Nanobody design against an HTH araC/xylS-type domain-containing protein

The target, an HTH araC/xylS-type domain-containing protein: MTRDSEDVNRRLLRARDAMDRDYAAPLDVAALARVALMSSSHFSREFRRVFGETPYRYLQRRRVERAMFLLRTTRASVTDTCMAVGFTSLGTFSRTFTEVVGCSPSDYRTRTTGGPEPGPGTWPIRDPFGNHIRIGSLKG

The starting nanobody, numbered sequentially rather than by an antibody scheme: QVQLQESGGGLVQPGGSLRLSCAASGSISGMERLGWYRQPPGKQREWVATITSSDTLYYADSVKGRFAISRDNAKNTVYLQMNDLKPEDTAVYYCNALGRTSLSWGQGTQVTVSS

Structure prediction before any mutation:
């Protein structure tokens, strides 16, 4: 009886893995729904039910997570980082980053030795190896 | 950190074709993604195409069916084949390479589509 349920969850994981791989590309809900063998509306509802967030929010969080790492570990500008992780607008990038991280991308880079201050952002983050971390755990 | 250099830009008539090359100073086989972006006159840089480490291809709607991204890992080179060029394709074209711990951008090559 739960075999169909387990199959649905497995198909959703395949779509999420595709998003993890291709987060910098534009979100194409129809293509992801096809990976999951679902209609677009069904996919979005089931994705939120299973993972706790919409595909759009998941994608934006992955992009911010990648940007945090690049800002800490490279000399790439905020603008170059924004474009490379898939945002089309620096304004949207800055707002989303601040929502997730609690500070602006510029402030985050400036404070890399002291780590970012936690703020209103409540999103979990992952390091480049896929481990979930909280922003506050990066402070020494 | 790999350095990237674009080439193959130029002046072309509407309906024409160009092939851009992006030569990397080191291996591109380990990159999570390789991409092309463009900056039209007076506008901000916009995404054009991506090829992932698994050779999955993505294109902006404005170029689908006309542009093709590819790579040659042995030559450490990324390509953008541009067909059926239109005046709105006029821009400086940039390639980038995103690795696990690195991000590189090229210097850009000018493409001008004009009669």
């Amino acid at each position: 009886m739960t075999r169909d349920s387990e199959d649905v969850n497995r198909r959703l994981l395949r779509a999420r893995d595709a998003m993890d791989r291709d987060y910098a590309a534009p979100l194409d809900v129809a293509a992801l729904a096809r990976v999951a063998l679902m209609s677009s509306s069904h996919f979005s509802r089931e994705f939120r039910r299973v993972f706790g967030e919409t595909p759009y929010r998941y994608l934006q969080r992955r992009r911010v997570e990648r940007a945090m790492f690049l800002l800490r570990t490279t000399r790439a500008s905020v603008t170059d980082t924004c474009m490379a992780v898939g945002f089309t607008s620096l304004g949207t990038f800055s707002r989303t980053f601040t929502e997730v991280v609690g500070c602006s991308p510029s402030d985050y880079r400036t404070r890399t030795t002291g780590g970012p201050e936690p703020g209103p952002g409540t999103w979990p983050i992952r390091d480049p190896f896929g481990n979930h971390i909280r922003i506050g755990s990066l402070k020494g | 950190q790999v350095q990237l250099q674009e080439s193959g830009g130029g002046l072309v008539q509407p309906g024409g074709s160009l092939r851009l090359s992006c030569a990397a100073s080191g291996s591109i086989s380990g990159m999570e993604r390789l991409g092309w972006y463009r900056q039209p006159p007076g506008k901000q840089r916009e995404w054009v195409a991506t090829i992932t480490s698994s050779d999955t291809l993505y294109y902006a709607d404005s170029v689908k069916g006309r542009f093709a991204i590819s790579r040659d890992n042995a030559k450490n080179t990324v390509y953008l084949q541009m067909n059926d060029l239109k005046p709105e394709d006029t821009a400086v074209y940039y390639c980038n390479a995103l690795g696990r711990t690195s991000l590189s951008w090229g210097q850009g090559t000018q493409v001008t589509v004009s009669s």

All structures and outcomes here are computed predictions, and binding has not been measured.

Step 1. The replacements R33→N/T56→R, in the nanobody's CDR1 and CDR2, are computed to be strongly favorable. R33 hydrogen-bonds to the target's R21 backbone and lies against D22 and A24, whereas N33 only grazes A24 and A25. T56 hardly reaches target D22, but R56 forms a salt bridge with it and rests against R21 despite their like charges. Either replacement could account for the gain, and both enter the working design.

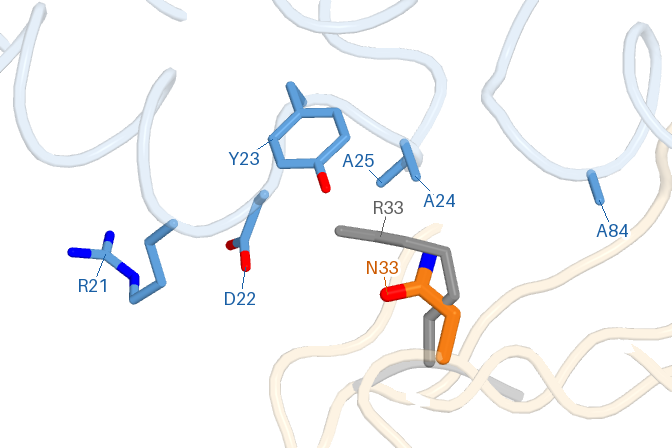
R33→N beside target residues R21 to A25, with the old side chain in gray, the new one in orange and the target's residues in blue. The close-ups each come from a single predicted structure, whose polar contacts are dashed; some don't hold up in repeat predictions, and the text doesn't count them.

Step 2. With G99→W in CDR3, the modelled interface deteriorates sharply. The glycine backbone hydrogen-bonds to target R66, which tryptophan merely brushes, and binder R56 also loses its packing against target R21. The loop may need glycine's small size or flexibility, so G99 stays.

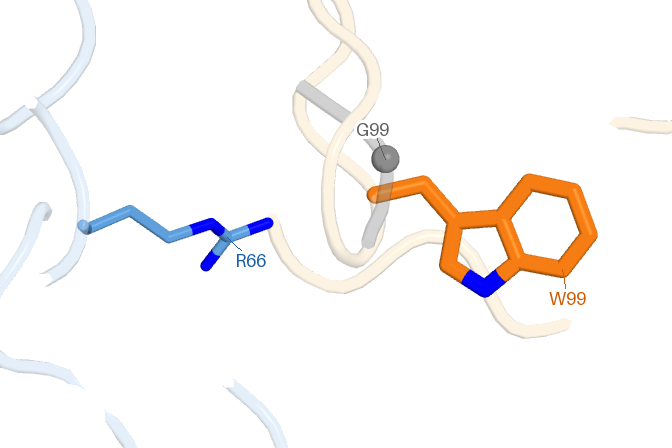
G99→W beside target R66.

Step 3. N33→H in CDR1 is computed to be favorable. Where asparagine makes only glancing contact, histidine settles against the target loop at D22, Y23 and A24 and hydrogen-bonds to the A24 backbone. Target Y23 also gains a hydrogen bond from binder E32 and packing from L98. A compact polar ring appears to suit this loop, and H33 joins the working design.

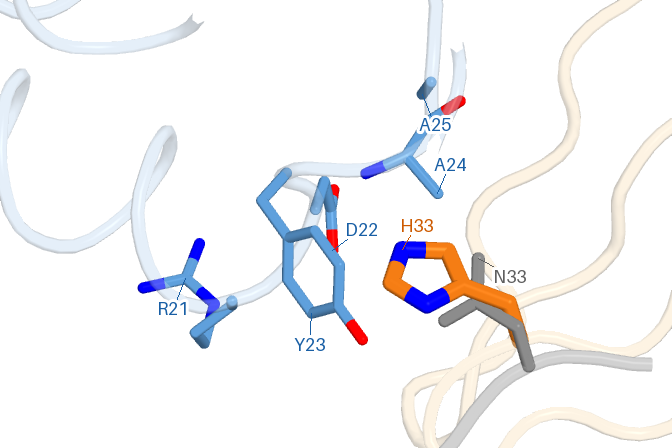
N33→H with target residues R21 to A25.

Step 4. The pair R56→D/L103→F, in CDR2 and CDR3, is computed to be very unfavorable. The complex can no longer be placed reliably, leaving the new contacts unknown. Aspartate might repel target D22, the salt-bridge partner of R56, while phenylalanine might crowd the leucine's site among target L70, A76 and A84. Neither is kept.

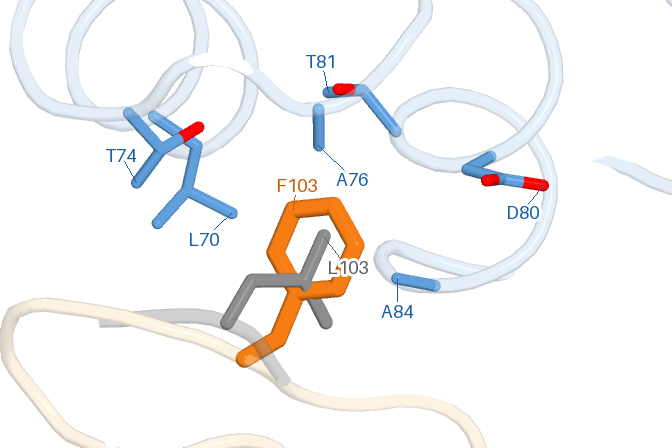
L103→F among target L70, A76, D80 and A84.

Step 5. The modelled interface deteriorates greatly after L98→K/R100→N in CDR3. In the working design, L98 rests on target Y23 and L70, and the R100 backbone hydrogen-bonds to target R66. The variant yields no trustworthy arrangement and is dropped. Putting a charge into the leucine's hydrophobic contact is a plausible cause, though it is not tested alone.

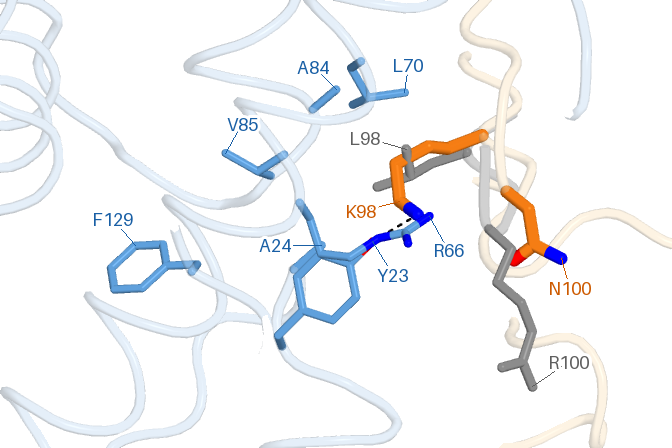
L98→K/R100→N near target Y23, R66, L70 and F129.

Step 6. Y58→F in CDR2 is computed to be about neutral. Removing the hydroxyl removes a hydrogen bond to target D22, but the ring still lies against D22 and A25. That bond therefore seems to contribute little. With nothing gained, the working design keeps Y58.

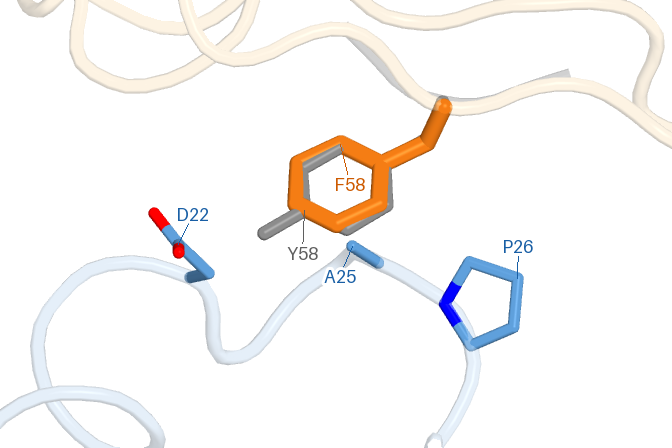
Y58→F next to target D22, A25 and P26.

Step 7. E32→T/L98→V, in CDR1 and CDR3, makes the modelled interface deteriorate markedly. Threonine gives up the glutamate's salt bridge to target R66 and hydrogen bond to Y23. Valine, shorter than leucine, only skims target Y23, L70 and A84. Framework contacts shift too, with Y37 losing its packing against target M83. Both new side chains probably lack the necessary reach, and the pair is discarded.

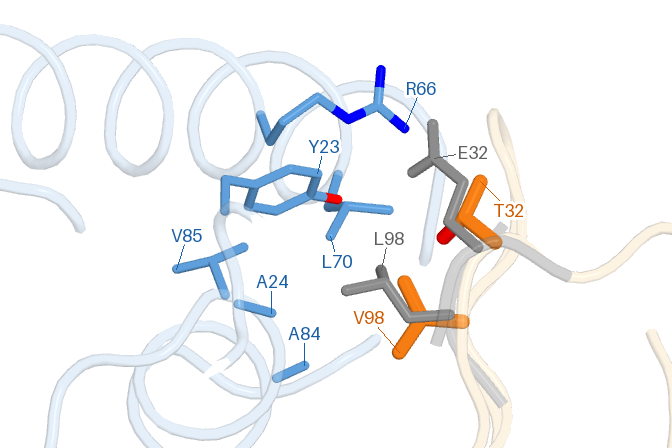
E32→T/L98→V with target Y23, R66, L70 and A84.

Step 8. Together, H33→W/Y58→L in CDR1 and CDR2 are computed to be highly unfavorable. The original rings both lie along the target loop from D22 to A25, and the variant's placement is too uncertain to show what takes over. Tryptophan may be too bulky, or leucine a poor substitute for a flat ring. H33 and Y58 remain.

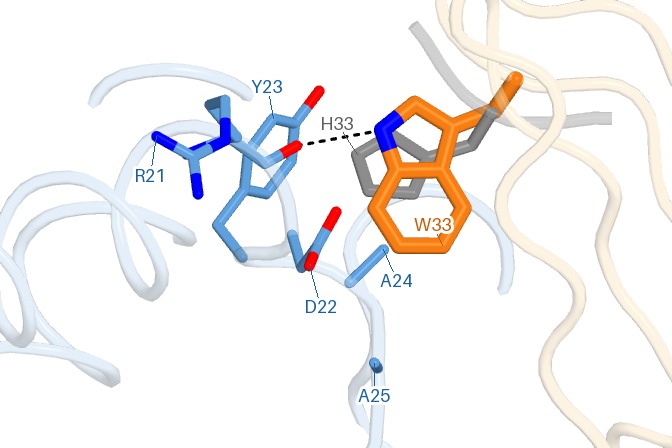
H33→W alongside target residues R21 to A25.

Step 9. R100→E in CDR3 leaves the modelled interface essentially unchanged. The hydrogen bond to target R66 comes from the binder's backbone, and glutamate preserves it. Tolerance of a full charge reversal suggests that this side chain matters little. The working design retains R100.

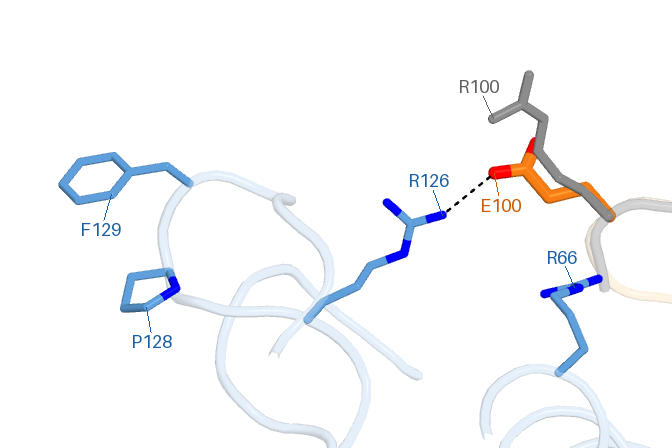
R100→E near target R66, R126, P128 and F129.

Step 10. H33→R, which restores the starting CDR1 residue, is computed to be strongly unfavorable. Arginine still touches target A24 and hydrogen-bonds to the A84 backbone, but it lacks histidine's packing against D22 and Y23 and its bond to the A24 backbone. Binder L98 also loses its packing with target Y23, and W105 its bond to the D80 backbone. The long side chain apparently disturbs the wider fit, so H33 stays.

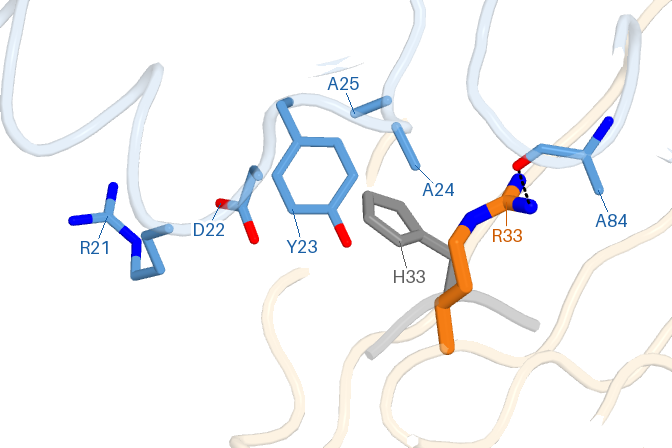
H33→R with target residues R21 to A25 and A84.

Step 11. With H33→I/T52→N, in CDR1 and CDR2, the modelled interface deteriorates. Isoleucine keeps contact with target Y23 and A24, but its side chain cannot hydrogen-bond as histidine does. N52 bonds to target D22, which T52 scarcely touches, yet binder R56 loses its salt bridge to that same residue. The two may compete for D22, and the pair is not adopted.

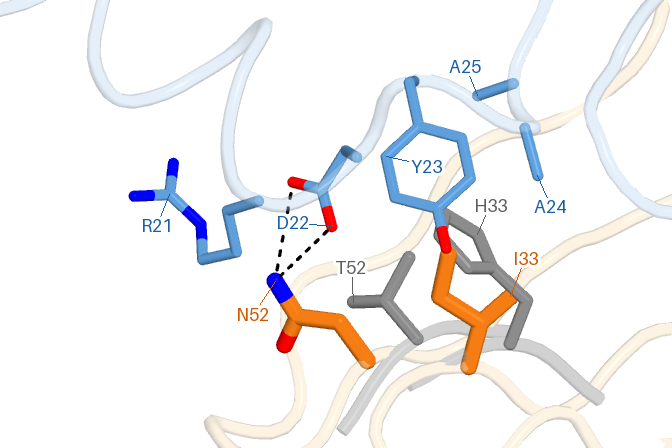
H33→I/T52→N beside target residues R21 to A25.

Step 12. The CDR2 replacements R56→E/Y58→G are computed to be very unfavorable. No dependable model of the complex emerges, so any explanation rests on the old contacts. Glutamate would bring a negative charge toward target D22, and glycine would remove the ring that covers D22 and A25. The working design is unchanged.

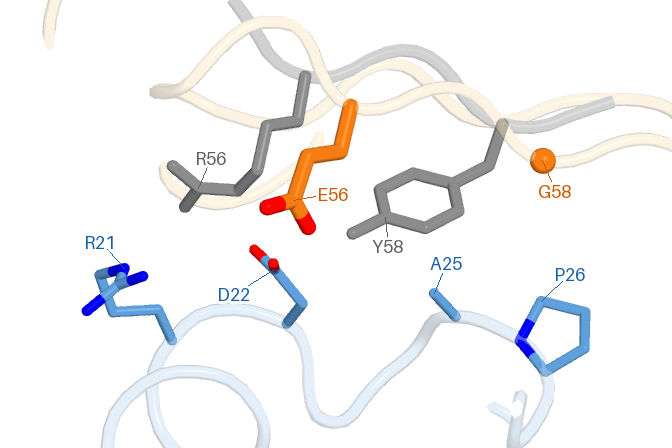
R56→E/Y58→G near target R21, D22, A25 and P26.

Step 13. After T52→H/R100→D, in CDR2 and CDR3, the modelled interface deteriorates severely. D100 keeps the backbone bond to target R66, and H52 turns a faint contact with target D22 into packing and a hydrogen bond. However, H33 stops packing against target D22 and Y23, and L98 against Y23. Since position 100 accepts glutamate, crowding by H52 is the likelier cause, although unproven. Both are set aside.

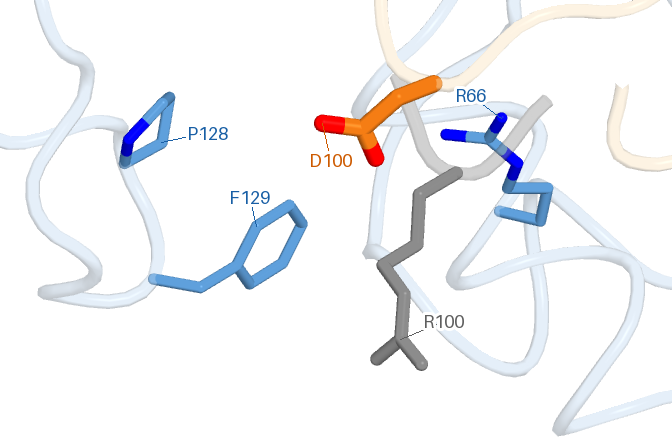
R100→D with target R66, P128 and F129.

Step 14. H33→N/R56→T, in CDR1 and CDR2, is computed to be unfavorable and is not kept. Histidine's close fit to the target loop and arginine's salt bridge to D22 both give way to marginal contacts. The setback is nevertheless smaller than for H33→R alone, which suggests that removing R33 supplies part of the gain in step 1.

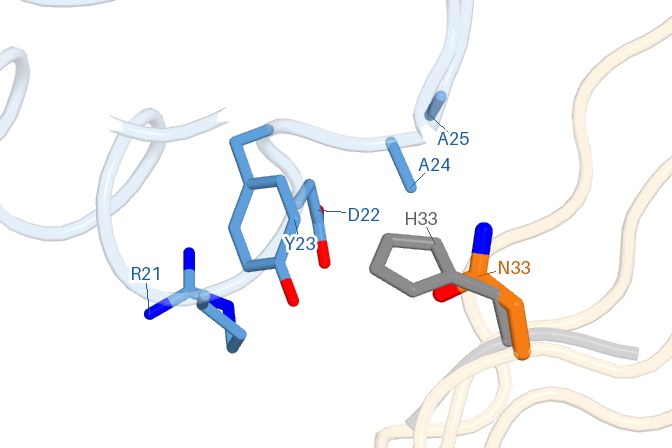
H33→N next to target residues R21 to A25.

Step 15. L103→F alone, in CDR3, makes the modelled interface deteriorate drastically. Leucine nestles among target L70, A76 and A84, whereas with phenylalanine the nanobody finds no reliable position. This hydrophobic site probably cannot accommodate a larger, rigid ring. The replacement could by itself explain step 4, so the effect of R56→D remains unknown. L103 stays.

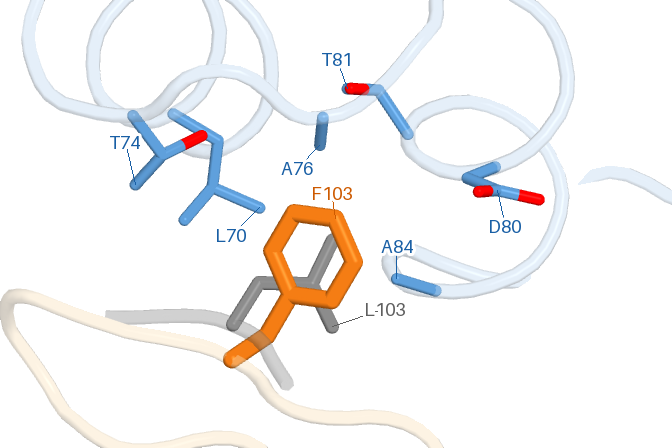
L103→F with target L70, T74, A76, D80, T81 and A84.

Step 16. E32→P/S102→W, in CDR1 and CDR3, is computed to be highly unfavorable. Proline loses the glutamate's links to target Y23 and R66 and makes no lasting contact of its own. Tryptophan, like serine, only grazes target L70 and T74, while neighboring L103 loses its packing with target A76. The loss of E32 is a likely contributor, and neither replacement is carried forward.

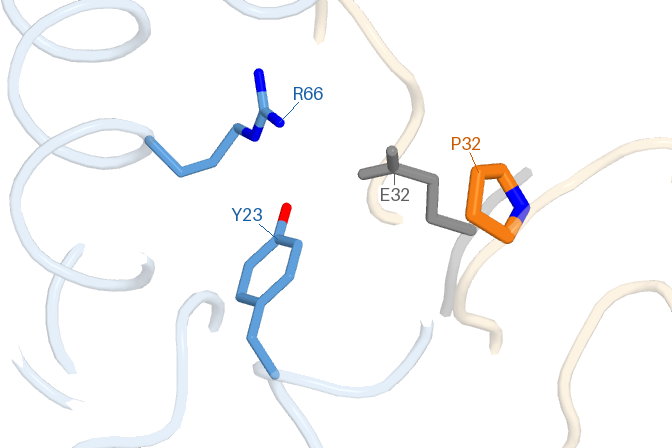
E32→P beside target Y23 and R66.

Step 17. The modelled interface deteriorates steeply with N96→F/L103→K in CDR3. N96 lightly touches target A84, at the edge of the site that L103 fills, and the variant's binding mode is too uncertain to interpret. Burying lysine there would probably be costly, and phenylalanine may add crowding. The pair is rejected.

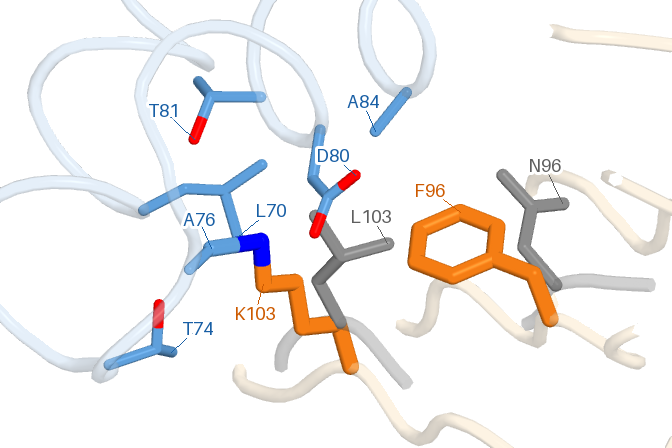
N96→F/L103→K among target L70, A76, D80 and A84.

The best design overall is the working design from step 3. It carries R33→H/T56→R relative to the start and has a much improved, confidently predicted interface.

Its sequence: QVQLQESGGGLVQPGGSLRLSCAASGSISGMEHLGWYRQPPGKQREWVATITSSDRLYYADSVKGRFAISRDNAKNTVYLQMNDLKPEDTAVYYCNALGRTSLSWGQGTQVTVSS

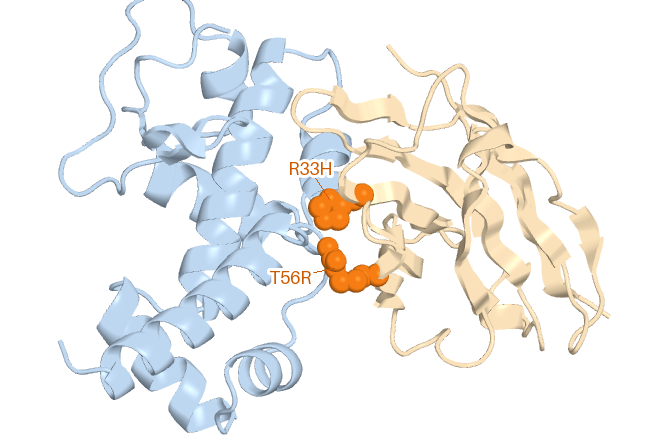
The whole final complex, with the target in pale blue, the binder in pale orange and the side chains changed by R33→H/T56→R as orange spheres.

Along the target loop from D22 to P26, the predictions favor histidine at binder position 33, where it combines close packing with a hydrogen bond to the backbone. Asparagine does less well, and arginine far less. R56 pairs with target D22, although its benefit is never isolated, and either tyrosine or phenylalanine serves at 58. Position 52 seems best left small, since both variants that add a bond from it to D22 lose other contacts.

Toward the target's helices, the favored design has E32 reaching R66 and Y23, glycine at 99, and leucines at 98 and 103 against the hydrophobic surface around L70. Position 100 bonds through its backbone and accepts arginine or glutamate. The framework contacts are untested by replacement: Y37 with target M83, R45 with D80, W47 with P26, and W105 with D80, M83 and A84.

The predictions most clearly disfavor arginine at 33, tryptophan at 99 and phenylalanine at 103. Paired replacements also argue, less directly, against removing the glutamate at 32 or the ring at 58, shortening L98, or putting lysine in place of either leucine.